# An antibody Fv against a phage tail assembly protein

The starting design is an antibody Fv set against a phage tail assembly protein from Sphingomonadaceae, whose sequence here may cover only one domain. Every structure and binding outcome described is a model's prediction, and none comes from an experiment.

Target sequence: MTDATVTLDEPIVRGEQKISTLGLRRPKSGELRGLSMIDLVQLKVDAVHELLPRITVPPLIMAEVHDLSPADMFKLSTEIAGFFLPKESAASPNA

Starting design: VH: EVQLQESGPSLVKPSQTLSLTCSVTGDSISFYEWSWIRKFPGNKLEYMGYIYSDGSTYYHPSLKSRISITRDTSKNQYYLQLNSVTTEDTATYYCARNIDMYWGQGTSVTVSS VL: DIVLTQSPATLSVTPGDSVSLSCRASQSVSSSLHWYQQKSHESPRLLIKYASRSASGIPSRFSGSGSGTDFTLSINSVETEDFGMYFCQQAFYENLTFGGGTKLEIK

Predicted complex (target, then binder):
């Protein structure tokens, strides 16, 4: 179900639970509607904020996305930008 | 085109369980977030809850004791169960994909003896 | 919980008028506020997402503005097909909530 995994420097706290690792799922083009693909490739914070709730596992809420540390935001943003790279090794995609 | 269609009974007796099905075509319910929303007489809308792409759920606190949202990804369907209904649960029930909001047509449910 | 207060509750106008509908949140929802239209006997339709971005296929006479706690939906030159209910909805917090709605009706 996930195409990338990110370990957070600052875990997200939900009550008594901590989320230290986020999965990222490669979005389908329909999930990008209303977003600028250029903005996502350029790591624009507003675009990444809007996309993260749609593709994170477990799904993040917007309040949590806004509280991400700069380092964690950067990790997530670069993984997202990587989803736009052409498939050079199509023979072994994620299952 | 993504399409959502609600199905289920239009009349339910008080104290019974309301069970609704949302059938989705045009995309997989394994992606996005999928919700149940109802509209009461008087045009008030309520998010009842939603199911995330990983299968986890969120329920409105006022409904948490009696609501269940589940899915069957092989049938591309998700479901609402609302236990112990009263006449106050009379509403039009919608299934919807969150945020970019494809809505079903809605199904009118009356809770009456 | 985030309360969304819409005003006015009812807005009576003549086709051709320009109108503004208000949605006020009890605490900041940043720009995570959406606007819906619901005409009689129809499903709600998304008009504006994230405060100011038009949804696909929405006429340009609809526009949104605001952030934080104060949001406005503007309809420039109301057409007869625009009469119906308008709802705001916040998606910043997990407990998603709708405003009480504004009814746009013919004067």
């Amino acid at each position: 179900m996930t195409d990338a995994t990110v370990t957070l420097d600052e875990p997200i706290v939900r009550g008594e639970q901590k989320i230290s690792t986020l999965g990222l799922r490669r979005p389908k083009s329909g999930e990008l509607r209303g977003l600028s693909m250029i903005d996502l490739v350029q790591l624009k914070v507003d675009a990444v904020h809007e996309l993260l709730p749609r593709i994170t596992v477990p799904p993040l809420i917007m309040a949590e996305v806004h509280d991400l540390s700069p380092a964690d935001m950067f990790k997530l943003s670069t993984e997202i930008a990587g989803f736009f790279l052409p498939k050079e090794s199509a023979a072994s995609p994620n299952a | 085109e993504v399409q959502l269609q609600e199905s289920g009974p239009s009349l339910v007796k008080p104290s019974q369980t309301l069970s609704l099905t949302c059938s989705v075509t045009g995309d997989s319910i394994s992606f996005y977030e999928w919700s149940w929303i109802r509209k009461f007489p008087g045009n008030k809308l309520e998010y009842m809850g939603y199911i995330y792409s990983d299968g986890s759920t969120y329920y409105h606190p006022s409904l948490k004791s009696r609501i269940s949202i589940t899915r069957d990804t092989s049938k591309n369907q998700y479901y609402l169960q609302l236990n112990s209904v009263t006449t106050e649960d009379t509403a039009t029930y919608y299934c919807a994909r969150n945020i970019d909001m494809y809505w079903g047509q809605g199904t009118s449910v009356t809770v009456s003896s | 919980d985030i309360v969304l207060t819409q005003s006015p509750a009812t807005l009576s106008v003549t086709p051709g008028d320009s109108v503004s509908l208000s949605c006020r949140a009890s605490q900041s929802v940043s720009s995570s506020l959406h606007w819906y239209q619901q005409k009689s006997h129809e499903s709600p339709r998304l008009l504006i997402k994230y405060a100011s971005r038009s949804a696909s296929g929405i006429p340009s006479r609809f526009s949104g503005s605001g952030s934080g706690t104060d949001f406005t939906l503007s309809i420039n030159s109301v057409e007869t097909e625009d009469f119906g209910m308008y709802f705001c909805q916040q998606a910043f917090y997990e407990n998603l909530t709708f405003g009480g709605g504004t009814k746009l009706e013919i004067k």

Residues are numbered sequentially along each chain, not by an antibody scheme. On the heavy chain, D27 forms a salt bridge with target K28, and F31 rests against target R25 and K28. Heavy-chain Y32 and Y52 lie on target E31 and P59 respectively, while heavy-chain Y102 hydrogen-bonds to target R33.

Light-chain K49 and S56 also hydrogen-bond to target R33, the lysine through the target's backbone. Light-chain Y50 and R53 meet target E50, and light-chain F92, Y93 and E94 cover the target's stretch from I61 to H66. Each design is compared with the template, the best design up to that point.

## The helices around target E31, E50 and R54

Design 1 makes the heavy-chain mutation I99Y in CDR-H3, where the isoleucine has no lasting contact with the target. Computed binding goes up, and this becomes the template. The tyrosine just reaches target R54, and heavy-chain Y32 gains a backbone hydrogen bond to target E31. The longer side chain may help seat the heavy chain, though so light a touch is only a partial explanation.

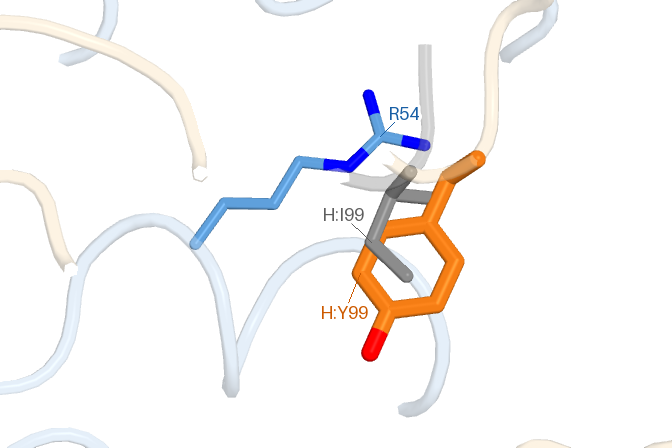
Heavy-chain I99Y beside target R54, with the old side chain in gray, the new one in orange and target residues in blue. Each close-up shows one of several predicted models, with close polar atoms joined by dashes; only those that persist from model to model count as bonds in the text.

Design 2 tries light-chain Y50L in CDR-L2, replacing a ring that lies against target E50. The variant is less likely to bind, by the model, and is set aside. It cannot be placed on the target with confidence, so its contacts are unknown. Leucine is shorter and has no polar group, which may suit a charged surface less well.

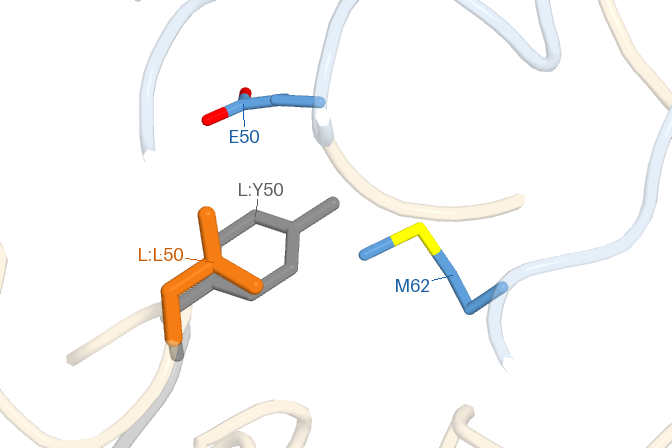
Light-chain Y50L with target E50 and M62.

Design 3 carries heavy-chain Y32H in CDR-H1. The tyrosine sits against target G30 and E31 and hydrogen-bonds to their backbone. Computed binding falls sharply, and the template stands. No reliable pose emerges. Histidine probably cannot reproduce the tyrosine's reach and, being mostly neutral, offers little in exchange.

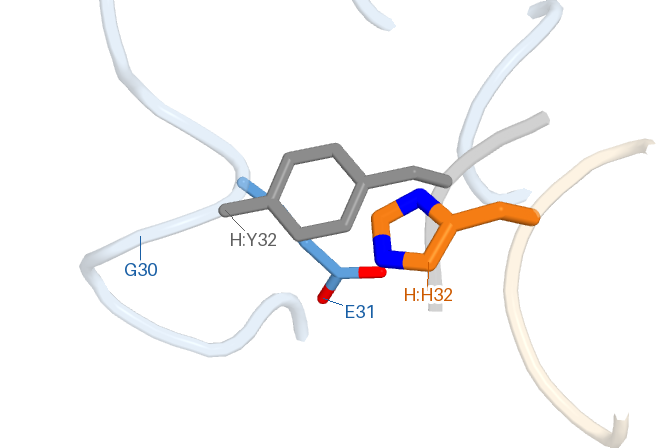
Heavy-chain Y32H with target G30 and E31.

## The M62–H66 helix and the R33 loop

Design 4 combines heavy-chain F31Y and S53G with light-chain F92Y. Heavy-chain F31 lies against target R25, K28 and E31, and heavy-chain S53 grazes target R25 and R54. Light-chain F92, in CDR-L3, nestles against target M62, A63 and H66, with a backbone-to-backbone hydrogen bond to A63. The set is predicted to weaken binding greatly and is dropped. The model finds no convincing placement. An added hydroxyl could crowd either ring, and glycine could loosen CDR-H2, but these effects cannot be separated.

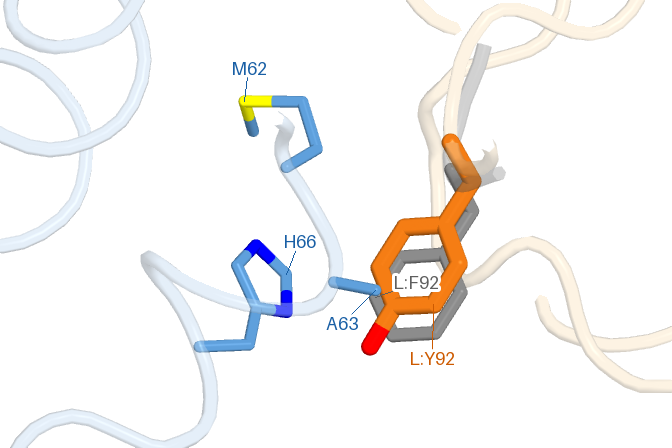
Light-chain F92Y with target M62, A63 and H66.

Design 5 brings together light-chain S32K, Y50W and F92I. The serine brushes target M62, the tyrosine rests on target E50, and the phenylalanine covers target M62, A63 and H66. By the model, this Fv is far less likely to bind, so the template is unchanged. Its pose is uncertain. Two side chains grow while another loses its ring, and any of the three could spoil the fit.

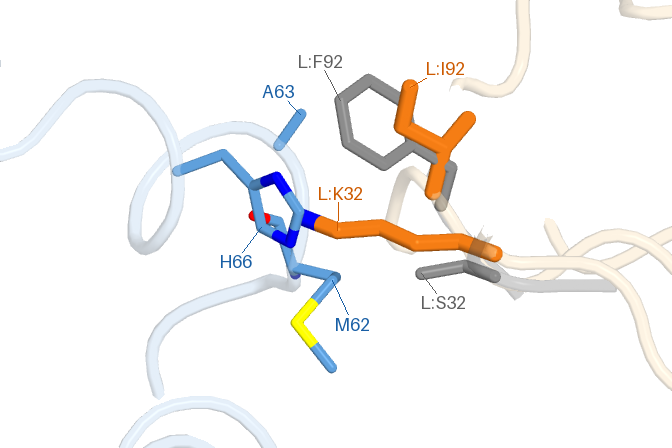
Light-chain F92I and S32K with target M62, A63 and H66, the variant laid onto the earlier design's pose.

Design 6 reverses a charge in the framework with light-chain K49D. In the template, the lysine only skims target G34 and E50. The mutation is predicted to strengthen binding and is carried forward. The aspartate forms a salt bridge with target R33, which probably outweighs its closeness to the like-charged target E50. Heavy-chain D100 now lies against target R33, while heavy-chain R97 is no longer close to that like charge and heavy-chain Y102 loses its hydrogen bond to it. Heavy-chain S53 gains a hydrogen bond to target R25, and light-chain R53 settles onto target G34.

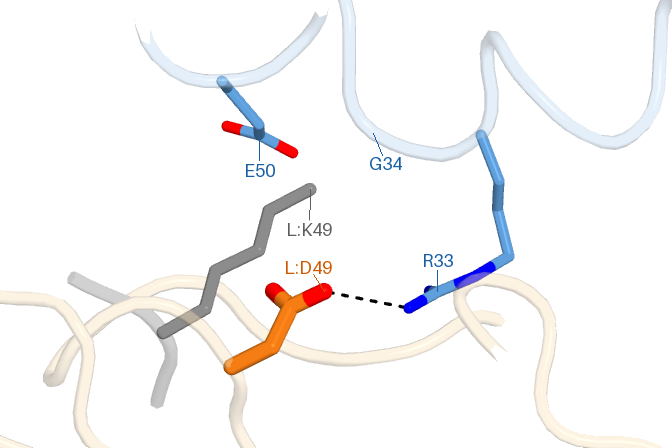
Light-chain K49D with target R33, G34 and E50.

Design 7 joins heavy-chain S53Y and R97Y to light-chain F92L. The serine touches and hydrogen-bonds to target R25, the arginine grazes target G30, and the phenylalanine holds its place on target M62, A63 and H66. Computed binding drops steeply, and none of these is kept. There is no dependable pose to inspect. The new tyrosines may be too bulky, or leucine may cover the helix poorly.

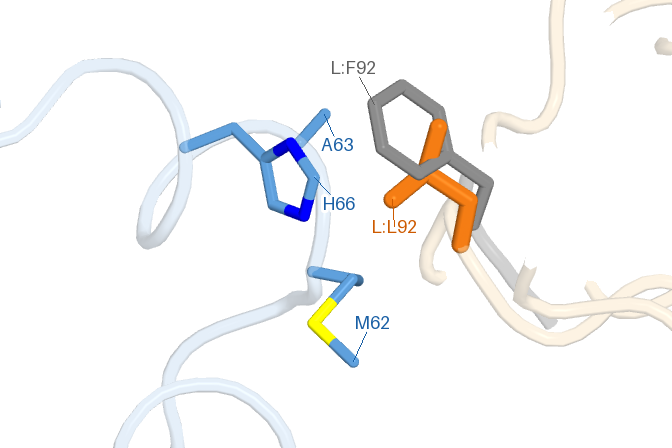
Light-chain F92L with target M62, A63 and H66, the variant laid onto the earlier design's pose.

## The heavy-chain loops

Design 8 makes heavy-chain F31W, Y52F and S56I. The phenylalanine leans on target K28, and the serine lightly touches target P59. The tyrosine lies against target R54, T56 and P59 and hydrogen-bonds to the target backbone from R54 to T56. Computed binding is about level, and the template stays.

Heavy-chain W31 only brushes target E31, heavy-chain F52 keeps just the contact with target P59, and heavy-chain I56 makes no consistent contact. The salt bridge to target R33 passes from light-chain D49 to heavy-chain D100, with heavy-chain R97 again nearby. The tyrosine's hydrogen bonds seem dispensable in this combination, although compensating changes could hide their value.

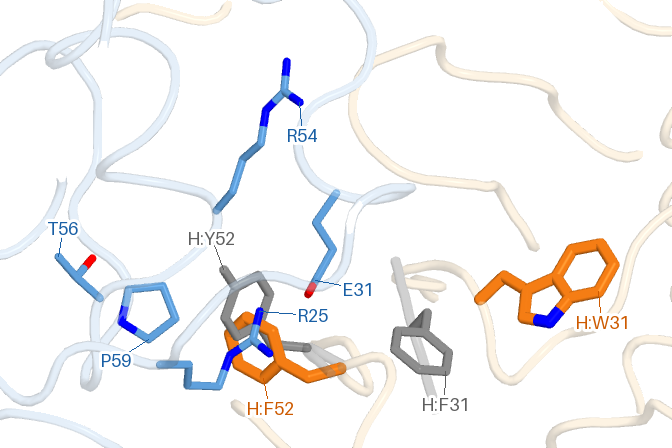
Heavy-chain Y52F and F31W with target R25, E31, R54, T56 and P59, the old binder laid onto the new pose.

Design 9 tests heavy-chain D100P in CDR-H3, where the aspartate lies against target R33. The change is predicted to weaken binding and is not adopted. Proline still touches that arginine, but the salt bridge from light-chain D49 disappears. Heavy-chain F31 gains contact with target R25 and E31, and heavy-chain D54 with target P59. These gains apparently do not make up for weaker charge pairing around target R33.

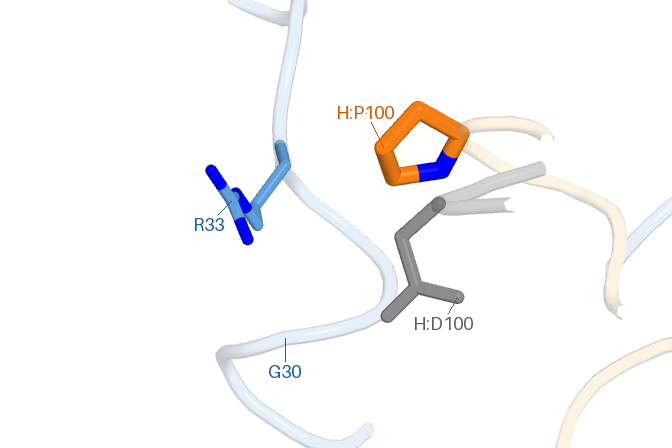
Heavy-chain D100P with target G30 and R33.

## CDR-L3 and CDR-L2

Design 10 enlarges a ring that rests on target A63, through light-chain Y93W. The result is more likely to bind, by the model, and becomes the template. Tryptophan lies on the same alanine, while light-chain E94 loses its contact with target I61. A broader ring may bury the small nonpolar side chain more fully, though no new contact accounts for the gain.

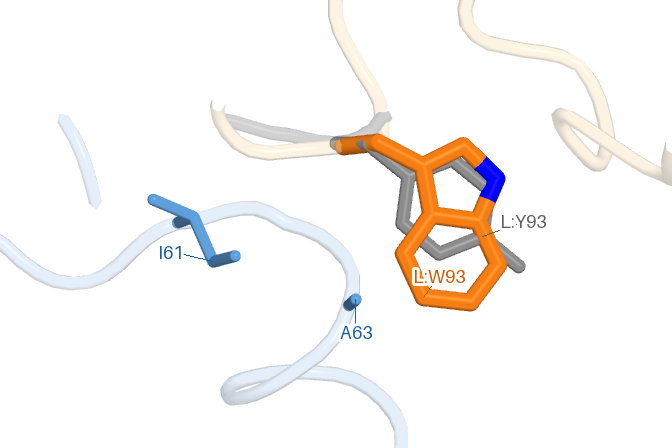
Light-chain Y93W with target I61 and A63.

Design 11 introduces light-chain R53M. The arginine forms a salt bridge with target E50, touches target G34 and hydrogen-bonds to its backbone, and sits near the like charge of target R54. Computed binding goes down, so the arginine stays. Methionine keeps only the contact with target G34. Heavy-chain Y32 also loses its backbone hydrogen bond to target E31, and heavy-chain Y52 loses its contact with target R54 and its bond to target I55. The arginine's polar links appear to be worth more than any repulsion it brings.

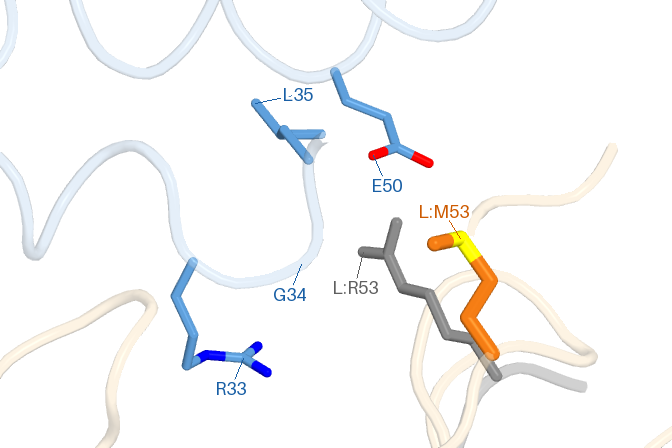
Light-chain R53M with target R33, G34, L35 and E50.

Design 12 makes light-chain F92I alone, at the ring covering target M62, A63 and H66. This is predicted to weaken binding severely, and the template is retained. The model cannot settle on a pose. A short, branched side chain probably cannot span the helix as the flat ring does. This mutation could have been enough to explain design 5, though it does not clear the other changes made there.

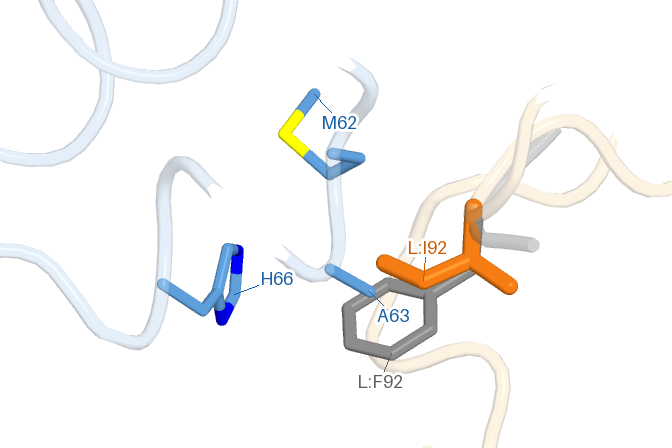
Light-chain F92I with target M62, A63 and H66, the variant laid onto the earlier design's pose.

## The heavy chain facing target P59, R54 and R33

Design 13 places heavy-chain S56D in CDR-H2, where the serine just touches target P59. The model rates it much less likely to bind, and it is discarded. No trustworthy pose results, and the serine's slight contact does not explain so large an effect. Since isoleucine is tolerated here in design 8, alongside other mutations, the trouble may be charge more than size.

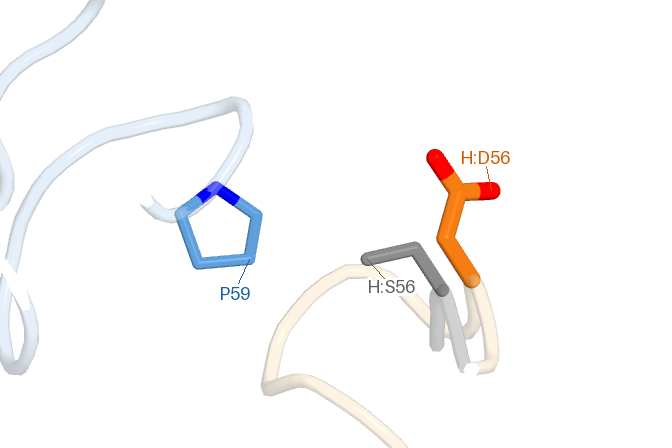
Heavy-chain S56D with target P59, the variant laid onto the earlier design's pose.

Design 14 makes heavy-chain Y99R, replacing the tyrosine that now lies firmly against target R54. Computed binding goes far down, and the tyrosine remains. The complex is not confidently placed. An aromatic ring can lie along an arginine, whereas a second arginine would probably be repelled.

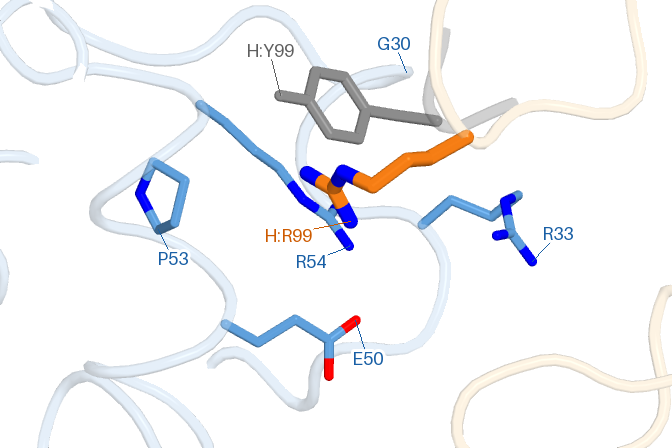
Heavy-chain Y99R with target G30, R33, E50, P53 and R54, the variant laid onto the earlier design's pose.

Design 15 swaps the aspartate against target R33 through heavy-chain D100Q. A large loss of binding is predicted, leaving the template as it is. The model gives no credible pose. Both glutamine and proline remove a negative charge beside the arginine, a plausible shared cause, but the contacts do not show why glutamine costs more.

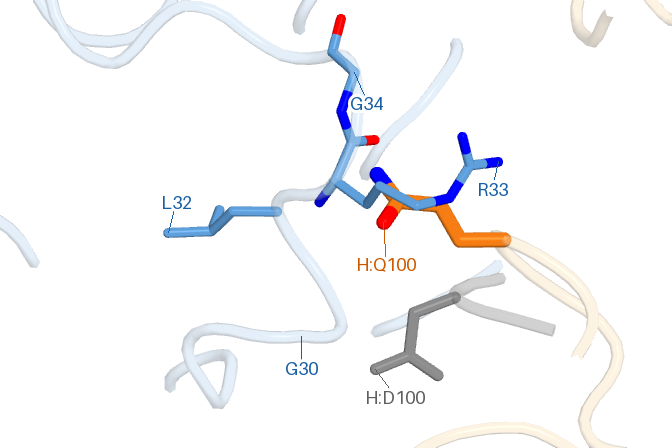
Heavy-chain D100Q with target G30, L32, R33 and G34, the variant laid onto the earlier design's pose.

Design 16 combines heavy-chain F31E and Y32D with light-chain S31T. The phenylalanine rests on target K28, and the tyrosine lies against target G30 and E31 with hydrogen bonds involving the backbone. The serine has no stable contact. Computed binding rises, and all three mutations enter the template.

Heavy-chain E31 makes a backbone-to-backbone hydrogen bond with target G30, and heavy-chain D32 forms a salt bridge with target R33. Light-chain T31 still has no stable contact. Heavy-chain Y52 gains contact with target R25 and trades its hydrogen bonds to the target's R54–T56 backbone for one to P53. Heavy-chain E33 comes near the like-charged target E31. Acidic side chains plausibly suit this basic stretch, and aspartate offers a charge pairing that histidine could not, but no single mutation can be credited.

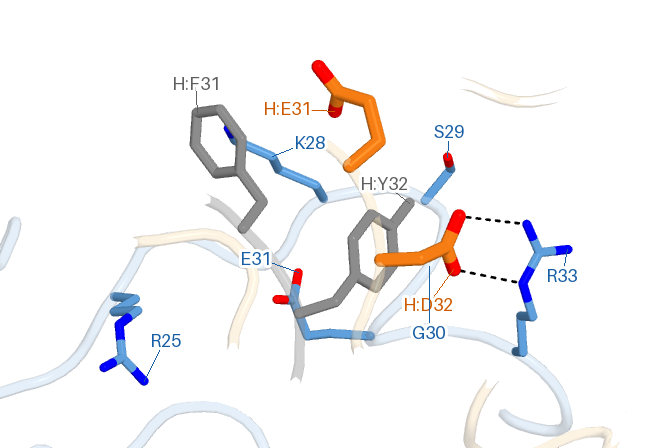
Heavy-chain Y32D and F31E with target R25, K28, S29, G30, E31 and R33.

## The whole interface

Design 16 is the best overall. By the model it is far more likely to bind than the starting design, and its interface is confidently predicted. It carries heavy-chain F31E, Y32D and I99Y, and light-chain S31T, K49D and Y93W.

Final design: VH: EVQLQESGPSLVKPSQTLSLTCSVTGDSISEDEWSWIRKFPGNKLEYMGYIYSDGSTYYHPSLKSRISITRDTSKNQYYLQLNSVTTEDTATYYCARNYDMYWGQGTSVTVSS VL: DIVLTQSPATLSVTPGDSVSLSCRASQSVSTSLHWYQQKSHESPRLLIDYASRSASGIPSRFSGSGSGTDFTLSINSVETEDFGMYFCQQAFWENLTFGGGTKLEIK

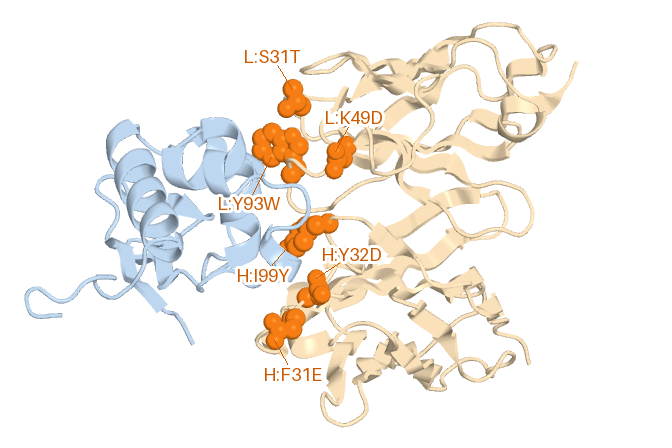
The final complex, with the target in pale blue, the binder in pale orange and side chains that differ from the start as orange spheres.

The predictions favor acidic side chains around target R33. Heavy-chain D27 and D32 form its salt bridges in the final pose. Light-chain D49 and heavy-chain D100 are each favored over the alternatives tried, although neither is among the final contacts. Target R25 likewise pairs with an acid, heavy-chain D54, and hydrogen-bonds to heavy-chain S56. Target E50 calls for the opposite charge, supplied by light-chain R53, with light-chain Y50 alongside.

Elsewhere the model prefers aromatic rings: light-chain F92 across target M62, A63 and H66, light-chain W93 over target A63, and heavy-chain Y99 against target E31 and R54. Heavy-chain Y52 and Y58 cover target P59.

The predictions argue against isoleucine at light-chain 92, leucine at light-chain 50, and removing the charge from light-chain R53 or heavy-chain D100. They also disfavor histidine at heavy-chain 32 and arginine at heavy-chain 99. Added negative charge appears to help where it can reach target R33, but is best avoided at heavy-chain 56.